Researcher: The target is the tail terminator from Emalynvirus: MIGLLRELNPGLSVSQDRPKSRPQSFIVVDLVGGSEDVTGTLTEPVFAIQCYATNTGDAESLCGLVLAQCKSSQFTLHGDVQFRGWRTESIPYPFPDPLVADRRRWQFTGAFGISNRKKG

The starting antibody Fv, with its heavy chain (HC) and light chain (LC) each numbered sequentially, is: VH: QVQLVQSGAEVKKPGSSVKVSCKASGGTISNYYISWVRQAPGQGLEWMGGIIPSGDYENYAQKFQGRVTITADESTSTAYMELSSLRSEDTAVYYCARGRRGSIILRFWGQGTLVTVSS VL: DIQMTQSPSSLSASVGDRVTITCRASQSIESSLNWYQQKPGKAPKLLIYAASRLQSGVPSRFSGSGSGTDFTLTISSLQPEDFATYYCQQIYNLSFTFGQGTKVEIK

Folding the sequences together gives this model.
Amino acid sequence: MIGLLRELNPGLSVSQDRPKSRPQSFIVVDLVGGSEDVTGTLTEPVFAIQCYATNTGDAESLCGLVLAQCKSSQFTLHGDVQFRGWRTESIPYPFPDPLVADRRRWQFTGAFGISNRKKG
Amino acid sequence: QVQLVQSGAEVKKPGSSVKVSCKASGGTISNYYISWVRQAPGQGLEWMGGIIPSGDYENYAQKFQGRVTITADESTSTAYMELSSLRSEDTAVYYCARGRRGSIILRFWGQGTLVTVSS
Amino acid sequence: DIQMTQSPSSLSASVGDRVTITCRASQSIESSLNWYQQKPGKAPKLLIYAASRLQSGVPSRFSGSGSGTDFTLTISSLQPEDFATYYCQQIYNLSFTFGQGTKVEIK
Repeated sequence: MIGLLRELNPGLSVSQDRPKSRPQSFIVVDLVGGSEDVTGTLTEPVFAIQCYATNTGDAESLCGLVLAQCKSSQFTLHGDVQFRGWRTESIPYPFPDPLVADRRRWQFTGAFGISNRKKG
Repeated sequence: QVQLVQSGAEVKKPGSSVKVSCKASGGTISNYYISWVRQAPGQGLEWMGGIIPSGDYENYAQKFQGRVTITADESTSTAYMELSSLRSEDTAVYYCARGRRGSIILRFWGQGTLVTVSS
Repeated sequence: DIQMTQSPSSLSASVGDRVTITCRASQSIESSLNWYQQKPGKAPKLLIYAASRLQSGVPSRFSGSGSGTDFTLTISSLQPEDFATYYCQQIYNLSFTFGQGTKVEIK
């Protein structure tokens, strides 16, 4: 997920944790669950995607773009990761971060079917 | 080898509307951010808005909010930009552009469509 | 909106010259900056994205640098085909603002 979003939004901070030096806009990706196939391999991770900006409109817009990018990346290969179907679990909604008072945060959640491409 | 082919030049009267088409040859538009950028004679580039058809996403520059409508027909691989309430200052070349799948970086550009607004 | 100011507005140079064009953002855009080349009667062509990454098929004499608010496009040895207008573009706030352009002319 992070590698995909970094490729699609080069020059924007995308990470698992809030960046130490906080840019005006940035994206945090949390893995919040998932499902395994019959072999015990995680094949449908569930992500929470958190979009920060200096105002609510920009945070909402960033969230809308990133959700659309998830949908448009279905059935694509990025590096060794094959992305399959996307399923939106929740649409973007305002989700204030009490530890980051000078930013607005919007969040959406969704699941991505994935598999690693084996080496040929 | 994606080519963006735009509709031909148009001459319009003030107060009317124009709808410019942008067809992707050799590909689809469904999973792409299709952006519209205009350039008045002797002037710089001005972003108008864009669309990701399969993502149900569109955005517009504040300057054009309420006058521009960007749409797509995925079955014909064609994006459209409609600008209403035309004024003489809307005389420009209108470009469509896109990137790689889901990317907002504009790597491929159409040839441009001259729209002339004159009384 | 984030305003993008290019400098100079125009310049005259000779083949073989080193050319430097600057772009300043009204607020930090980190590295979310692209550079385009446009020749008369043609569509813009992407040269540089993410401030410093060279687009495929663009000659290595083109380079970009900077982050935050101050950015530079450099042509190390100007060629006849490089006489054009150059635009920067920010993509940080989804309102995608272009600089006003820098025209590079034959001296």

Modeller: All the structures and outcomes here are model predictions, untested by experiment.

Researcher: Do HC S54G and G55F, with LC S32H and Y92W, strengthen the predicted hold on the target?

Modeller: No, the candidate fares far worse, with no reliable placement on the target. In the starting design, our reference, LC Y92 lies against target L12, Q24 and S25 and hydrogen-bonds to the backbone of the last two, while LC S32 bonds to the target's G11 backbone. HC S54 and G55 only graze the target. Bulkier rings may crowd these sites, but no single change can be blamed.

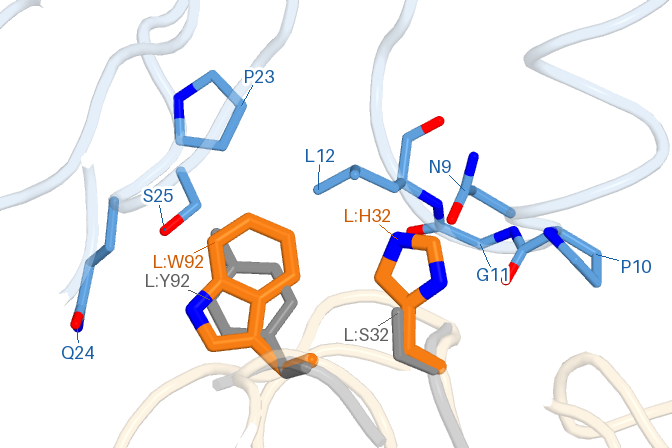
LC Y92W and S32H near target G11, L12, Q24 and S25, with the variant laid onto the earlier pose, old side chains gray, new ones orange and target residues blue. In every panel, a dashed line is a polar contact in that particular model; the text counts only contacts that most of the models share.

Researcher: Where does HC I105G land relative to the reference?

Modeller: Far below it, with no dependable pose predicted. HC I105, in CDR-H3, rests against target P10. Glycine removes that nonpolar contact and makes the loop more flexible, and either effect could be costly.

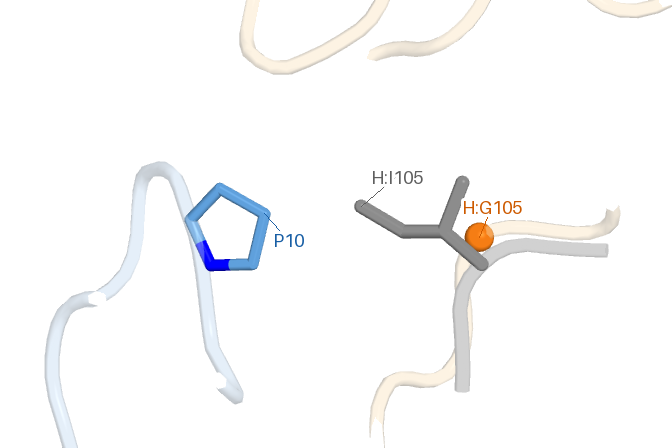
HC I105G beside target P10.

Researcher: Tell me whether LC L94S gains or loses predicted affinity.

Modeller: It loses a great deal, and its placement becomes uncertain. LC L94, in CDR-L3, nestles against S61, L62 and L65 on a target helix. A small, polar serine is probably a poor cover for those two leucines.

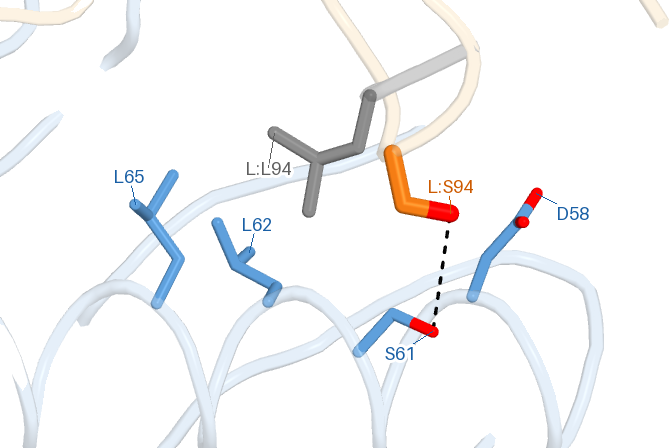
LC L94S near target S61, L62 and L65.

Researcher: Would the antibody be expected to bind better or worse after LC E30H?

Modeller: Much worse. LC E30, in CDR-L1, leans on target P23, while the histidine version finds no convincing pose. That one contact doesn't explain so large a drop.

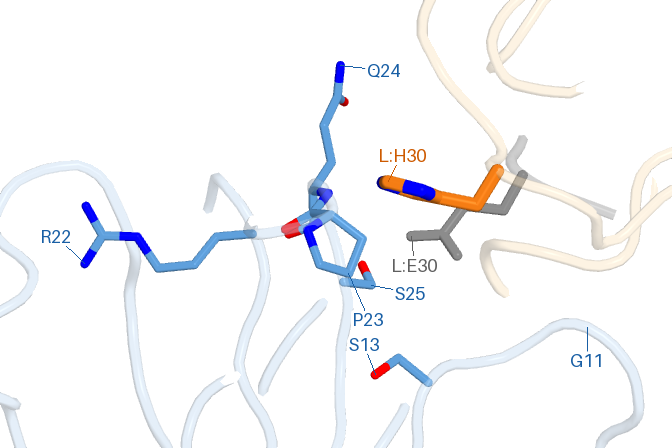
LC E30H near target G11, S13 and P23.

Researcher: Is LC E30R harmful or helpful to the modelled complex?

Modeller: Helpful, and it becomes the reference. Arginine keeps the contact with target P23, extends to G11 and S13, and hydrogen-bonds to the G11 backbone. LC S32 moves its own bond from target G11 to the P10 backbone, and LC Y92 lets go of target Q24. A long, flexible hydrogen-bond donor seems to suit this loop, since it can reach a backbone carbonyl that glutamate cannot donate to.

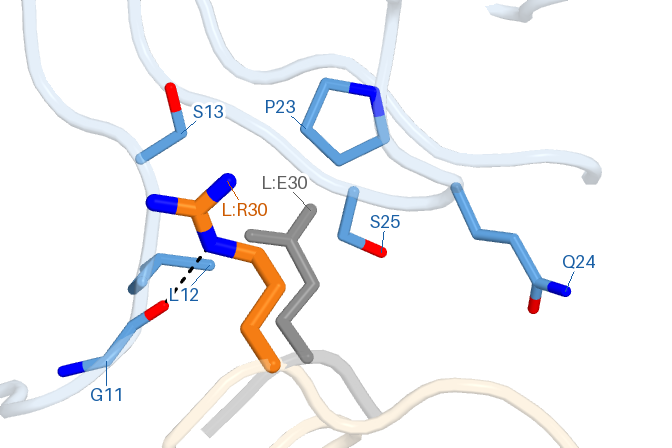
LC E30R with target G11, S13 and P23.

Researcher: Do HC I52F, Y57E and S103M, with LC R30Y, strengthen predicted binding?

Modeller: No, it weakens, and the antibody sits differently. HC 52 leaves target A68 for F75, T76 and R84. HC 57 gives up target G64, L65, A68 and a hydrogen bond to S61, touching F75 instead. HC M103 presses on target L8, which serine only brushed, and LC 30 moves from the G11 loop to target G64, L67 and P92. With the whole pose shifted, these contacts say little about any one change.

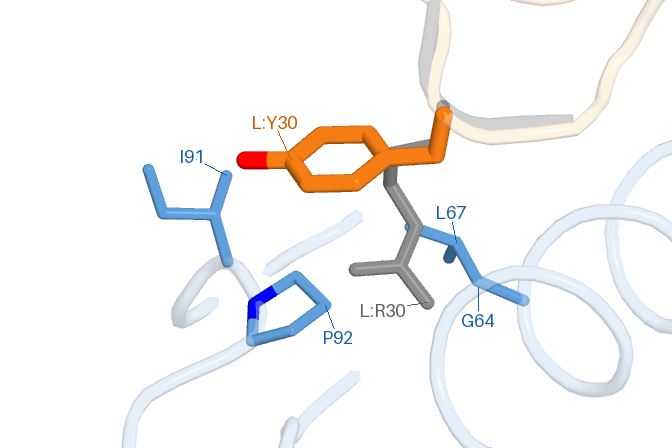
LC R30Y with target G64, L67 and P92, the old binder laid onto the new pose.

Researcher: Where does HC Y57F land against the reference?

Modeller: Above it in the predictions, so we carry it forward. This CDR-H2 ring still covers target G64, L65 and A68, but loses the hydroxyl that bonded to S61. LC L94 also regains contact with target L62. The ring seems to matter more than the hydrogen bond on this largely nonpolar helix face.

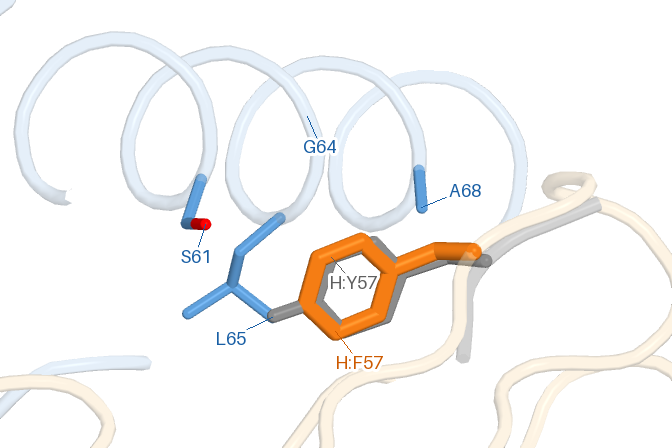
HC Y57F over target S61, G64, L65 and A68.

Researcher: Tell me whether HC I52M, S103G and L106F, with LC N93G, gain or lose affinity.

Modeller: They gain predicted affinity, and all four enter the reference. HC M52 keeps target A68 and also reaches Q69, plausibly because methionine is longer and unbranched. HC 103 still just skims target L8, and HC 106 and LC 93 make no lasting contact before or after. Elsewhere, HC S54 gains a hydrogen bond to target S72, and HC R100 forms a salt bridge with target E7. The loops may be settling differently, but the credit belongs to the set.

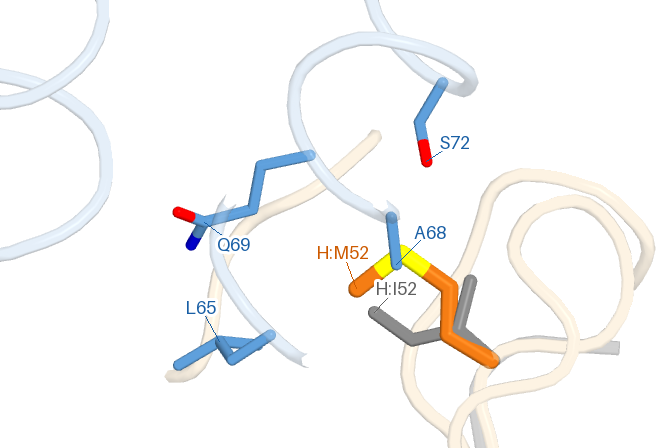
HC I52M near target A68 and Q69.

Researcher: Would it bind better or worse after HC S54A, G55S and R100P, with LC R30E?

Modeller: Worse, according to the model. HC A54 cannot keep the bond to target S72, and HC P100 loses both the salt bridge to target E7 and the contact with L8. LC E30 retains target P23 but trades the G11 bond for bonds to S13. HC S55 settles against target A68, LC Y49 and A50 meet target P10, and LC Y92 meets target L12. These additions apparently don't make up for the losses.

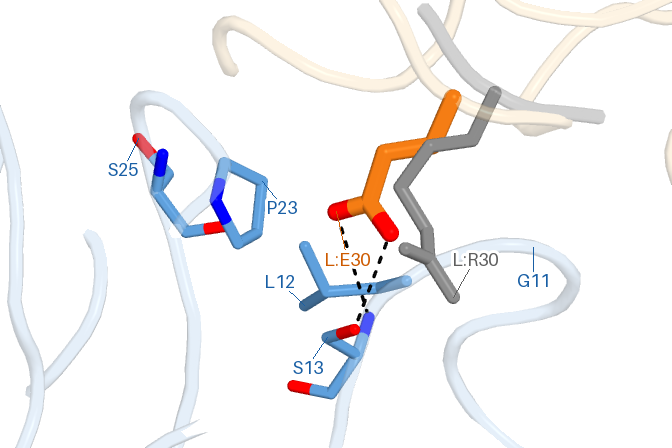
LC R30E near target G11, S13 and P23.

Researcher: Are HC G55S, R100Y and I104V, with LC I91H, harmful or helpful?

Modeller: Harmful, the predictions say. HC Y100 makes no stable contact, so target E7 and L8 lose their partner, and the bond from HC S54 to target S72 goes too. HC V104 keeps isoleucine's contact with target L65. HC S55 and LC H91 draw closer to target A68 and P10, respectively, and LC Y92 picks up target L12. This candidate and the previous one both lose the salt bridge, which suggests it matters, but they also share HC G55S and the lost S72 bond.

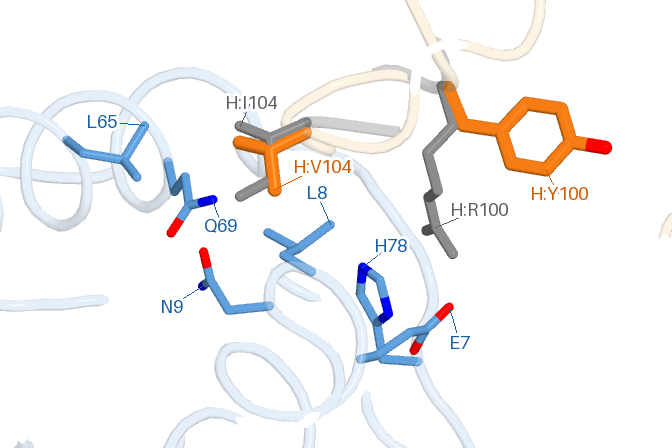
HC I104V and R100Y near target E7, L8 and L65.

Researcher: Do HC S54N, F57Y and G102R, with LC R30K, strengthen the predicted hold?

Modeller: No, it is far weaker, with no trustworthy pose. In the reference, HC S54 bonds to target S72, HC F57 covers the helix, and LC R30 bonds to target G11. HC G102 uses its backbone to bond to target Q69, a close approach that may leave no room for arginine, though this candidate doesn't isolate that change.

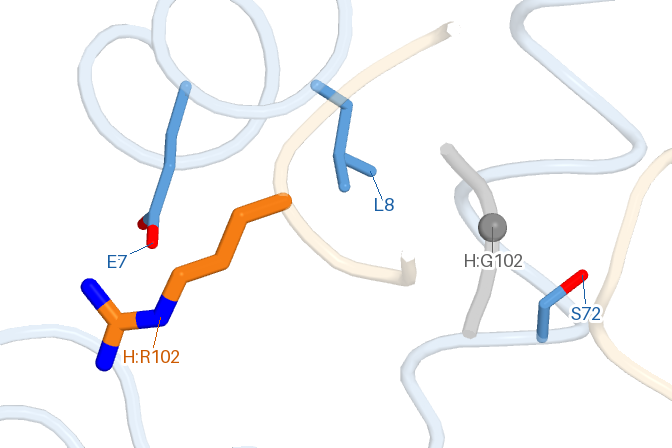
HC G102R near target E7, L8 and S72, with the variant laid onto the earlier pose.

Researcher: Where do HC F57Y and I104T, with LC S32E and G93N, land?

Modeller: Far below the reference, again without a reliable predicted pose. HC T104 would bring a polar group to target L65, and LC E32 would put a negative charge where serine bonds to the target's P10 backbone. Either could hurt. The other two changes restore starting residues, HC 57 on the helix and LC 93 without steady contact.

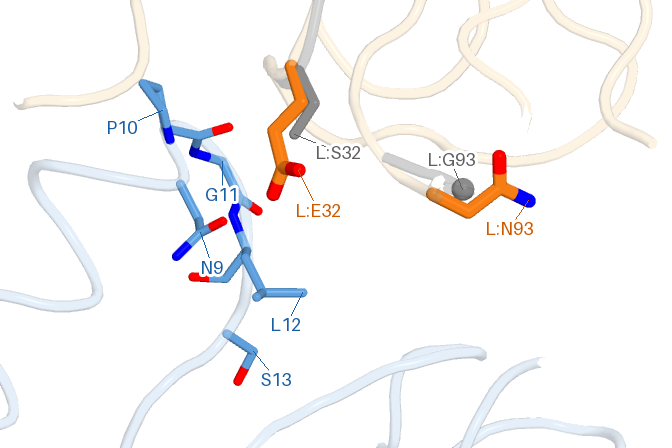
LC S32E and G93N near target P10, G11 and L12, with the variant laid onto the earlier pose.

Researcher: Tell me whether HC F57L gains or loses affinity.

Modeller: It is predicted to lose a lot. Leucine still touches target L65 and A68 but no longer G64, and a new salt bridge from HC D56 to target K71 doesn't compensate. Glycine leaves a flat spot on a helix, which an aromatic ring probably covers better than a branched chain.

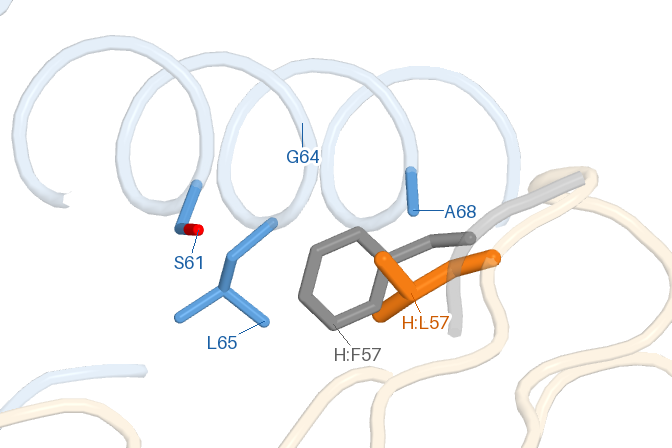
HC F57L beside target G64, L65 and A68.

Researcher: Would it bind better or worse after HC F57Y alone?

Modeller: Neither, it should be similar, so the reference stays. Tyrosine covers target G64, L65 and A68 and restores the bond to S61. Phenylalanine's earlier advantage therefore seems to depend on the surrounding residues, and this change alone is unlikely to explain the large drops in the two mixed candidates that contained it.

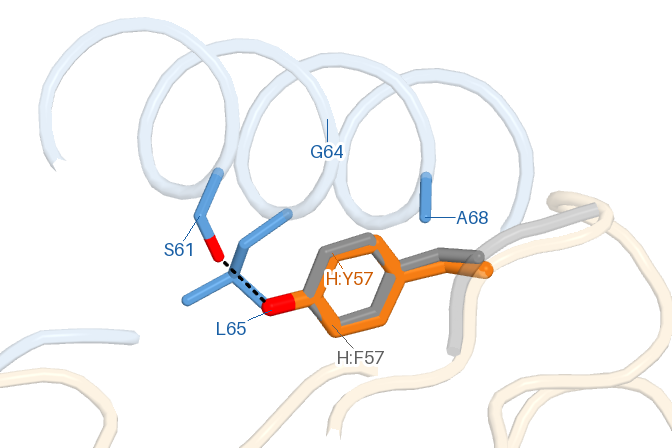
HC F57Y with target S61, G64, L65 and A68.

Researcher: Which design is best overall?

Modeller: The one carrying HC I52M, Y57F, S103G and L106F, with LC E30R and N93G. It is predicted to be far better than the start, with a confidently modelled interface: VH: QVQLVQSGAEVKKPGSSVKVSCKASGGTISNYYISWVRQAPGQGLEWMGGIMPSGDFENYAQKFQGRVTITADESTSTAYMELSSLRSEDTAVYYCARGRRGGIIFRFWGQGTLVTVSS VL: DIQMTQSPSSLSASVGDRVTITCRASQSIRSSLNWYQQKPGKAPKLLIYAASRLQSGVPSRFSGSGSGTDFTLTISSLQPEDFATYYCQQIYGLSFTFGQGTKVEIK

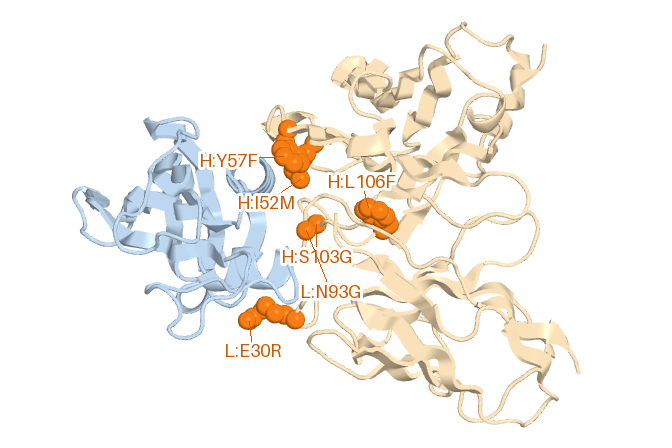
The whole final complex, with the target pale blue, the binder pale orange and side chains that differ from the start as orange spheres.

Researcher: What does this target want from a binder?

Modeller: The predictions favor nonpolar cover for the target helix from S61 to A68, with an aromatic ring at HC 57 and leucine at LC 94, supported by HC M52 and I104. On the target loop from P10 to S13, they favor isoleucine at HC 105 against P10 and arginine at LC 30 bonding to the G11 backbone.

The best design also pairs HC R100 with target E7, HC S54 with S72, HC R101 with the S72 and Q74 backbone, and HC G102 with Q69. LC S32, Q27 and Y92 bond to target P10, Q24 and S25, respectively. None of these positions was changed alone, so their individual worth is less certain.

The clearest things to avoid are glycine at HC 105, serine at LC 94, leucine at HC 57 and histidine at LC 30, each of which sharply weakens predicted binding by itself.